# Mutating a nanobody against a BrnT family toxin

The target is a BrnT family toxin from Oxalobacteraceae, possibly one domain of it.

Target sequence: MQITFDPEKDKLNRRKHGVSLSRAMDFEWEHAVTWLDQRFEYGESRVCALGMIGVRLHFMAFVEKRGVLRIISLRKANVNEERRYAETT

Starting nanobody, with both chains numbered sequentially: QVQLVQSGGGLVQAGGSLRLSCAASVRSSRIFYTGWYRQAPGKQRELVADINSGGNIYYADSGKGRFTISRDNAKNTVYLQMNRLKPEDTAVYYCHAVVLGRRLGDAWGQGTQVTVSS

Folding the sequences together gives this model.
């Protein structure tokens, strides 16, 4: 499984955003917009993504290392992010 | 489903070169991470080199200075250039990729034999 997350971060994400980090498994990558937020040493990168989960656009932040994605946050996209997605796709 | 197709292996004399290729079958899929691994008879599979989503490259000591990983996004293909090959490099080489398709997925190539004769 290439998606992981910290259960404590999941609890916080559900409290703050009403979304479980486990919903990252339903993220639709084919039309997702991705960009690097920051590069880390030791083969890690931090990536942000906008993509659909069901009928709603979401923002996701994660760290990638050796092909494993550790999800940091996941939430419904805001208006500016919806605009960015529309302009990029 | 994304499939990874490997090519470029074979028999080569010590000191020679080979280029391994690993291509994703669907052009609309984006390769997010690729790692090249090898497994010699009786040994565990080991990472040789990888390139992450940010373009950062790692080389294991066994191939550092001799092996070069590269990516051609237009062809959805990752390469491992192996120079100055040694008999100790003899192994089955596998590519592993994490791919951005409809869902996040990973795949392994079928493996390609590299044999380096002395």
């Amino acid at each position: 499984m290439q998606i992981t997350f910290d259960p404590e971060k999941d609890k916080l994400n559900r409290r703050k955003h009403g979304v479980s980090l486990s919903r990252a498994m339903d993220f639709e990558w084919e039309h997702a917009v991705t960009w690097l937020d920051q590069r880390f040493e030791y083969g890690e990168s931090r990536v942000c993504a906008l993509g659909m989960i069901g009928v709603r656009l979401h923002f996701m932040a994660f760290v990638e290392k050796r092909g494993v994605l550790r999800i940091i946050s996941l939430r419904k996209a805001n208006v500016n992010e919806e605009r960015r997605y529309a302009e990029t796709t | 489903q994304v499939q990874l197709v490997q090519s470029g292996g074979g028999l080569v004399q010590a000191g020679g070169s080979l280029r391994l290729s690993c291509a994703a079958s669907v052009r609309s899929s984006r390769i997010f991470y690729t790692g090249w691994y090898r497994q010699a008879p009786g040994k565990q599979r080991e990472l040789v080199a990888d390139i992450n989503s940010g373009g950062n490259i790692y080389y294991a000591d066994s191939g550092k200075g001799r092996f070069t990983i590269s990516r051609d996004n237009a062809k959805n293909t990752v390469y491992l250039q192996m120079n100055r090959l040694k008999p100790e490099d003899t192994a089955v080489y596998y590519c592993h990729a994490v791919v951005l398709g409809r869902r996040l997925g990973d795949a392994w190539g079928q493996g390609t034999q590299v044999t380096v004769s002395s």

Every structure and binding effect described here is computed by a model, not measured in a laboratory.

## Step 1: L100F

The reference is always the best design so far, here the starting nanobody. Binder Leu100, in CDR3, lies against target Trp29. What does L100F do?

Predicted affinity decreases greatly, and the reference stays. Leu100 offers a compact nonpolar contact to Trp29. With Phe100 the model no longer settles on a dependable binding arrangement, so there are no new contacts to compare. Perhaps the larger, rigid ring is hard to accommodate here.

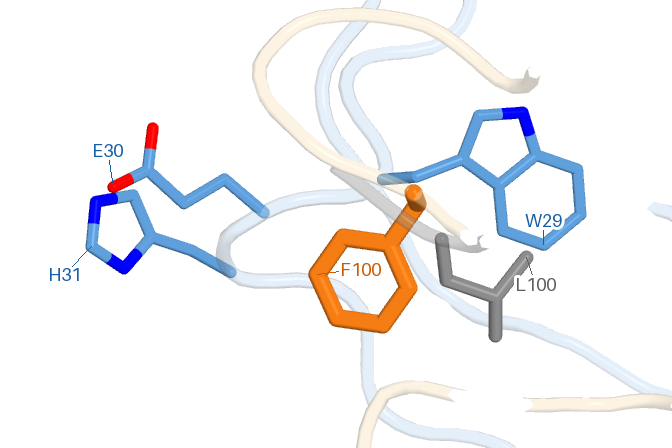
Close-up of L100F near target Trp29, Glu30 and His31, with the old side chain gray, the new one orange and the target's residues blue. Dashes in these pictures mark polar contacts in a single prediction; some don't hold up in repeat predictions, and the text doesn't count them.

## Step 2: Y33L

Binder Tyr33, in CDR1, rests on target Arg66 and Gly67. How does Y33L compare with the same reference?

The mutant is far inferior by the score, so the reference is unchanged. Again the model gives no arrangement it trusts. Leucine is nonpolar but lacks tyrosine's aromatic ring and hydroxyl, which may matter beside a charged arginine.

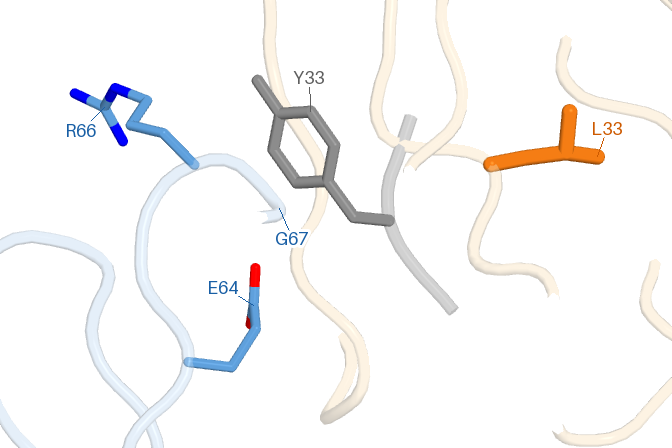
Close-up of Y33L, laid onto the earlier design's pose, with target Glu64, Arg66 and Gly67.

## Step 3: R30D

Binder Arg30, also in CDR1, uses its side chain to hydrogen-bond to the backbone of target Trp29 and Ala32. What follows from R30D, which reverses the charge?

Predicted binding is much weaker, and the reference remains. The mutant's placement is too uncertain to show which contacts survive. Aspartate is shorter and negative, so it probably cannot replace arginine's reach, and target Glu30 nearby would be expected to repel it.

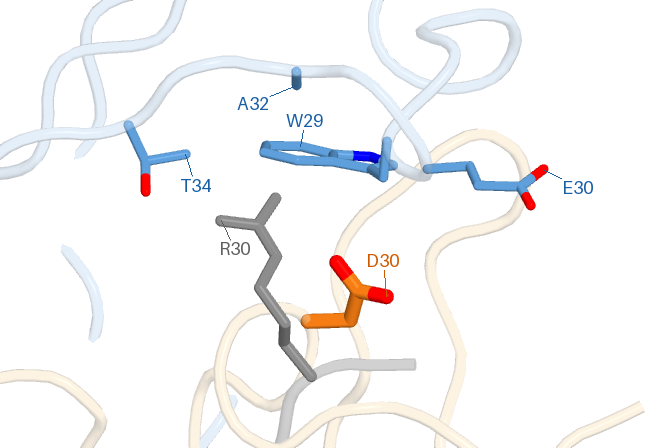
Close-up of R30D, laid onto the earlier design's pose, with target Trp29, Glu30, Ala32 and Thr34.

## Step 4: Y33S

Tyr33 is mutated once more, this time to a small polar residue. Where does Y33S leave the design?

Predicted affinity is far lower than the reference's, which stays in place. No reliable arrangement emerges here either. Serine keeps a hydroxyl but loses the ring, and so most of the surface that tyrosine lays over target Arg66 and Gly67; that loss is a likely cause.

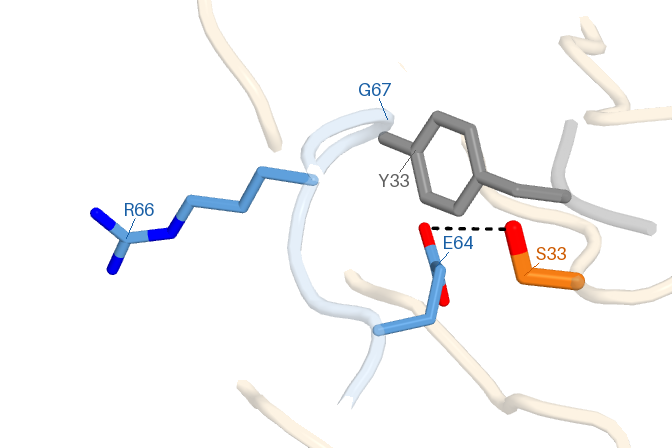
Close-up of Y33S with target Glu64, Arg66 and Gly67.

## Step 5: G54F

Binder Gly54, in CDR2, has no side chain and only grazes target Leu36 and Ser45. What does a large aromatic residue do there, in G54F?

Predicted affinity increases greatly, and G54F is carried into the reference. Phe54 now lies against target Trp35, Leu36 and Val47, a largely nonpolar patch that suits its ring. Binder Ser53 loses its hydrogen bonds to target Glu64, while Asn52 gains one to Glu64 and Asn56 one to Ser45. The new hydrophobic contact plausibly drives the gain.

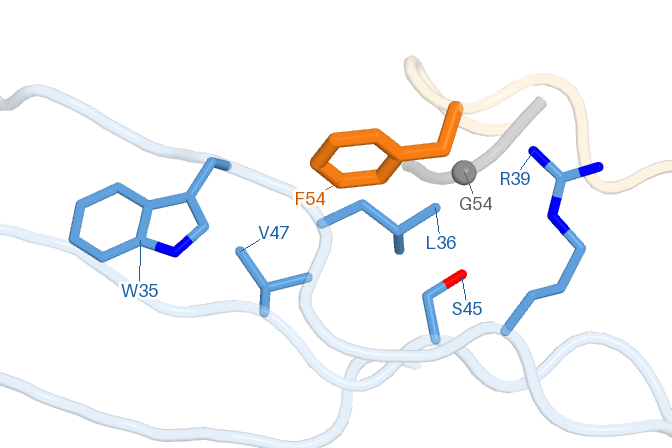
Close-up of G54F with target Trp35, Leu36, Arg39, Ser45 and Val47.

## Step 6: L104P

Binder Leu104, in CDR3, touches target Gln2, Ile3, Trp29 and Leu69. How does the new reference take L104P?

Badly: predicted binding is far weaker, and the mutation is dropped. Pro104 keeps only a marginal contact with Gln2. The disturbance extends to CDR2, where Phe54 leaves Trp35 and Leu36 for Phe62 and Glu64, and Phe32 loses Phe62. Losing leucine's nonpolar contacts probably hurts, and proline's rigidity may also disturb the loop.

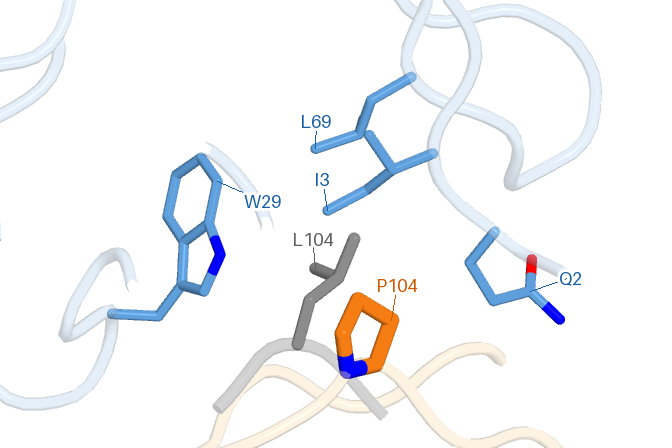
Close-up of L104P with target Gln2, Ile3, Trp29 and Leu69.

## Step 7: G105S

Binder Gly105 is next along CDR3 and has no lasting contact with the target. Does G105S change anything?

The mutant is superior by the score and becomes the reference. Ser105 makes no lasting target contact either. The one gain recorded is elsewhere, where binder Tyr58 in CDR2 comes to rest on target Tyr42. The contacts do not show how Ser105 would cause this; serine may make the loop less flexible than glycine does.

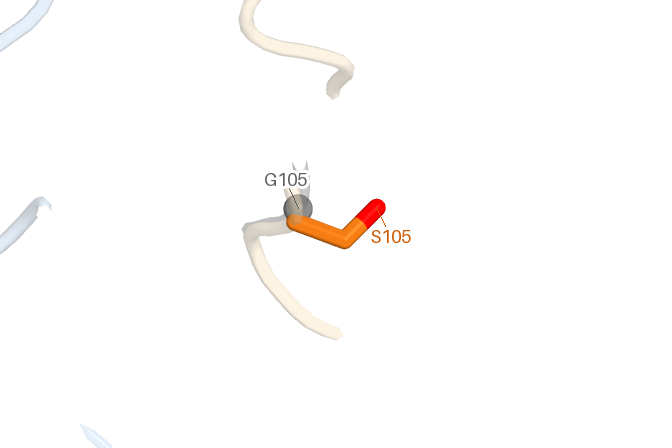
Close-up of G105S, with no target residue close enough to be drawn.

## Step 8: S53R and N56V

Two CDR2 mutations arrive together. Ser53 has no steady target contact at this point, while Asn56 touches target Arg39 and Gly43 and hydrogen-bonds to Ser45 and the backbone of Glu44. What do S53R and N56V do as a pair?

Predicted affinity is higher, and both mutations join the reference. Val56 keeps the contacts with Arg39 and Gly43 but gives up the hydrogen bonds. Arg53 only brushes Thr34, and Phe32 loses Leu69. The listed contacts therefore do not explain the gain, and the pair cannot be separated.

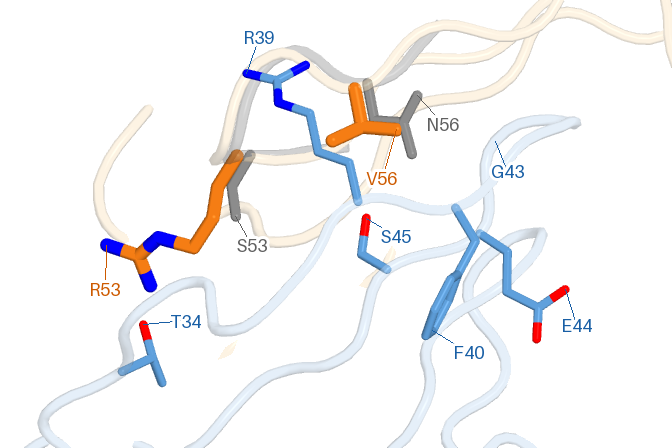
Close-up of N56V and S53R with target Thr34, Arg39, Phe40, Gly43, Glu44 and Ser45.

## Step 9: V56Y and D106S

Position 56 changes again, now alongside Asp106 in CDR3, which contacts and hydrogen-bonds to target Gln2. How do V56Y and D106S fare together?

Predicted affinity decreases, and the reference is kept. Ser106 preserves both interactions with Gln2. Tyr56 swaps Arg39 and Gly43 for Leu36, and Arg30 loses its hydrogen bond to the backbone of Glu30. Tyrosine's bulk may be what displaces residue 56, though the two mutations were not tested apart.

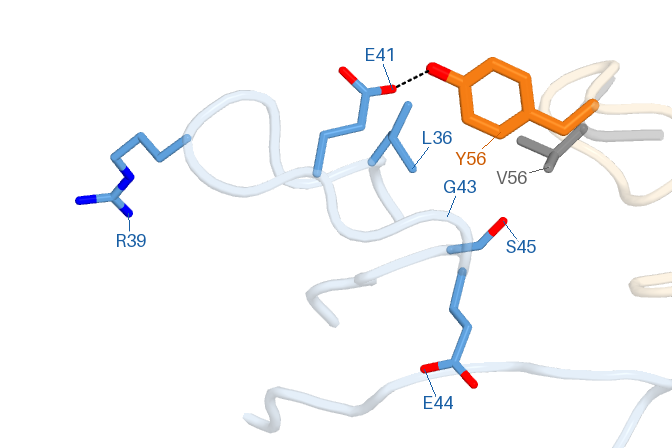
Close-up of V56Y with target Leu36, Arg39, Glu41, Gly43, Glu44 and Ser45.

## Step 10: D50Y and V56T

Binder Asp50, in CDR2, sits at the edge of target Arg66, and Val56 rests on Arg39 and Gly43. What comes of D50Y with V56T?

The pair is far inferior by the score, and the reference stands. Yet contacts are gained: Tyr50 lies on Arg66 and hydrogen-bonds to the backbone of Gly43, and Thr56 hydrogen-bonds to Arg39 and Ser45. Arg30 loses its hydrogen bond to the backbone of Glu30. Removing Asp50's negative charge near Arg66 may cost something, but the contacts do not account for so large a drop.

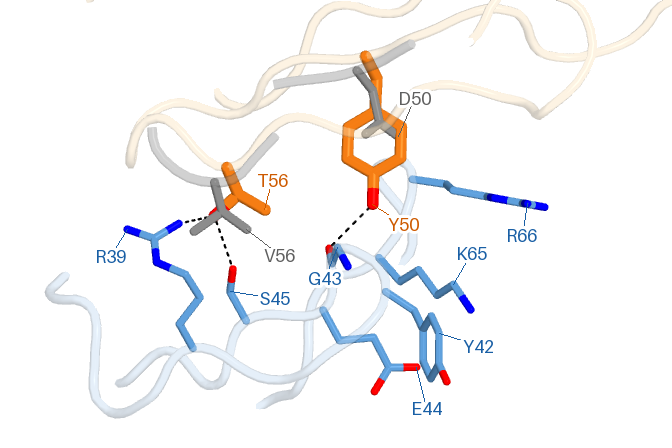
Close-up of V56T and D50Y with target Arg39, Tyr42, Gly43, Glu44, Ser45, Lys65 and Arg66.

## Step 11: R103S

Binder Arg103, in CDR3, lies on target Asp26 and hydrogen-bonds to the backbone of Met25. What does R103S cost or gain?

Predicted affinity is essentially unchanged, so the reference stays. Ser103 loses both interactions and just reaches Trp29. Arg30 also loses its hydrogen bond to the backbone of Glu30, while Arg53 gains one to Thr34. Arg103's contacts, probably exposed to water, seem to add little overall.

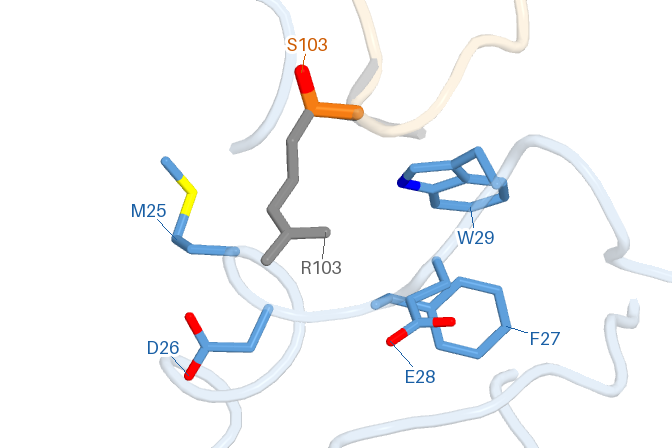
Close-up of R103S with target Met25, Asp26, Phe27, Glu28 and Trp29.

## Step 12: F54T

Phe54 of the reference covers target Thr34, Trp35, Leu36 and Val47. What if it becomes threonine, in F54T?

Predicted binding is far weaker, and Phe54 stays. The model finds no dependable arrangement for the mutant. Threonine is smaller, more polar and has no ring, so it likely cannot cover this nonpolar patch.

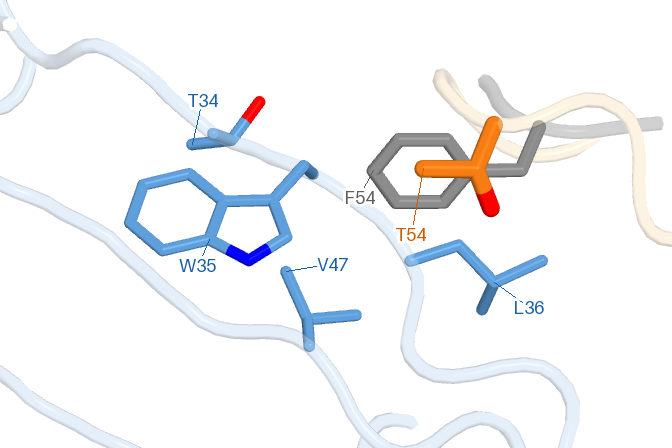
Close-up of F54T with target Thr34, Trp35, Leu36 and Val47.

## Step 13: L104N

Leu104 still reaches target Gln2, Ile3, Trp29 and Leu69. How does a polar side chain of similar size do, in L104N?

Predicted affinity falls far below the reference's, which is retained. Asn104 has only slight contact with Gln2, Ile3 and Trp29. Arg30 loses its salt bridge and backbone hydrogen bond with Glu30, and Gly101 loses its backbone hydrogen bond with Trp29. A polar amide is probably a poor match for these mainly nonpolar neighbors.

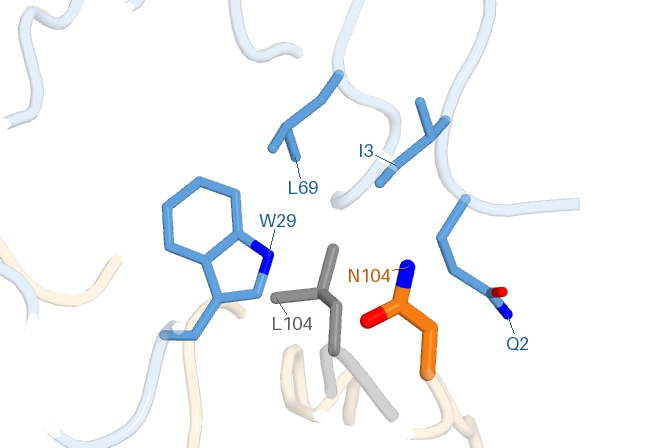
Close-up of L104N with target Gln2, Ile3, Trp29 and Leu69.

## Step 14: Y33L and R102K

Y33L returns, now with R102K in CDR3, where Arg102 pairs with target Trp29 backbone to backbone. Where does this combination land?

It scores about level with the reference, which does not change. Leu33 makes only light contact with Glu64 and Gly67. Lys102 keeps the backbone pairing and adds contact with Glu28, whose negative charge suits lysine. That may offset losses elsewhere, including Arg30's salt bridge with Glu30, but the pair hides each mutation's share.

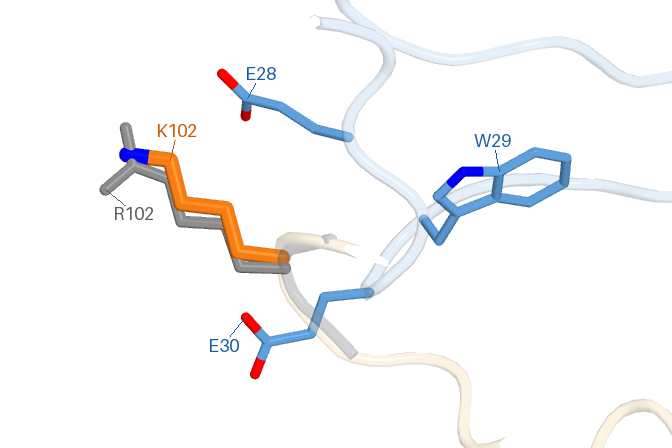
Close-up of R102K with target Glu28, Trp29 and Glu30.

## Step 15: R30E and Y58F

Arg30 now contacts target Glu30, with a salt bridge and a hydrogen bond to its backbone; Tyr58 rests on Tyr42. What do R30E and Y58F do together?

Predicted affinity is again about the same, and the reference holds. Glu30 of the binder has no steady target contact, as might be expected opposite a like charge. Phe58 keeps Tyr42 and adds Gly43. Either Arg30's interactions count for little here or Phe58 makes up for them; the pair cannot say which.

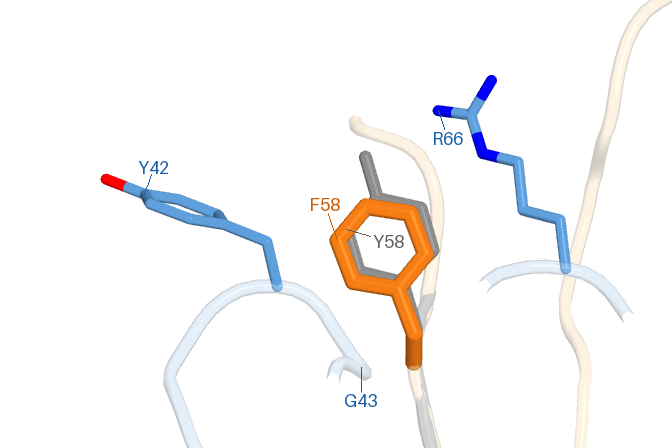
Close-up of Y58F with target Tyr42, Gly43 and Arg66.

## Step 16: F32L and N52Q

Binder Phe32, in CDR1, lies against target Val47, Phe62 and Glu64, and Asn52, in CDR2, hydrogen-bonds to Ser45 and Glu64. How do F32L and N52Q perform?

The double mutant is far inferior by the score, and the reference survives. Leu32 gives up Val47 and Phe62 and touches Glu64 and Leu69. Gln52 keeps the hydrogen bond to Ser45 and gains one to the backbone of Gly43, but loses the one to Glu64. Losing the aromatic ring beside Phe62 may hurt, though neither mutation is isolated.

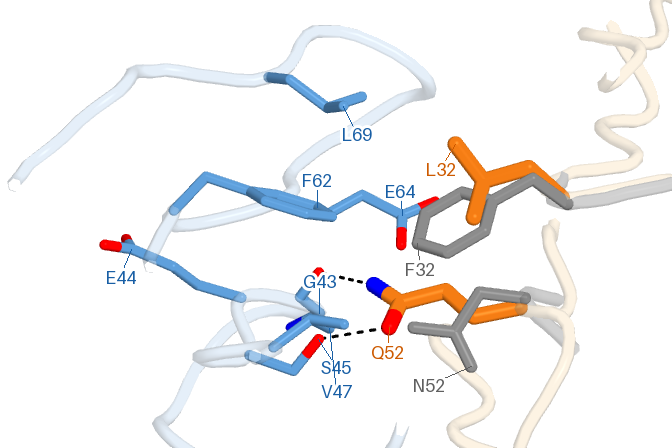
Close-up of N52Q and F32L with target Gly43, Glu44, Ser45, Val47, Phe62, Glu64 and Leu69.

## What this target wants from a binder

The best design overall carries G54F, G105S, S53R and N56V, and its predicted affinity is far higher than the starting nanobody's.

Final sequence: QVQLVQSGGGLVQAGGSLRLSCAASVRSSRIFYTGWYRQAPGKQRELVADINRFGVIYYADSGKGRFTISRDNAKNTVYLQMNRLKPEDTAVYYCHAVVLGRRLSDAWGQGTQVTVSS

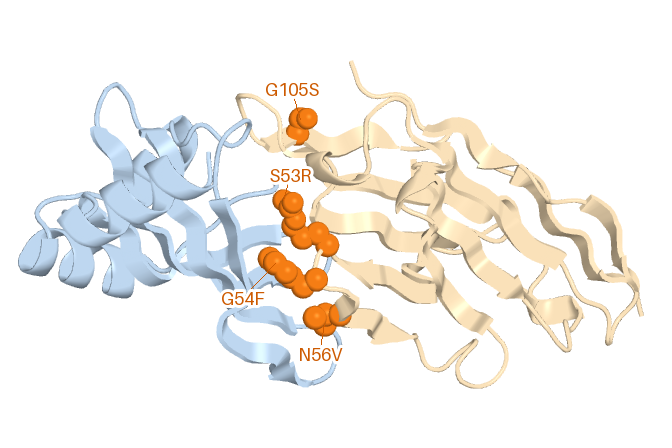
The whole final complex, with the target pale blue, the binder pale orange and the side chains that differ from the start as orange spheres.

The predictions favor nonpolar side chains at two positions above all. Position 54 wants a large aromatic against target Trp35, Leu36 and Val47; glycine and threonine both do far worse. Position 104 wants leucine against Ile3, Trp29 and Leu69, and proline or asparagine should be avoided. Leucine is also favored over phenylalanine at position 100, beside Trp29.

Other lessons are less certain. Tyr33 suits Arg66 and Gly67, and replacing it alone is very costly in the starting design, yet leucine is tolerated later alongside R102K. Arg30 follows the same pattern: aspartate fails early, while glutamate passes later with Y58F. Keeping Phe32 and Asn52 is the safer choice, since changing both is costly. At position 56, valine belongs to a better pair, while tyrosine and threonine appear in worse ones. Position 103 is permissive, as serine matches arginine. Ser105 helps without touching the target, and a gain in contacts, as with D50Y and V56T, does not guarantee stronger predicted binding.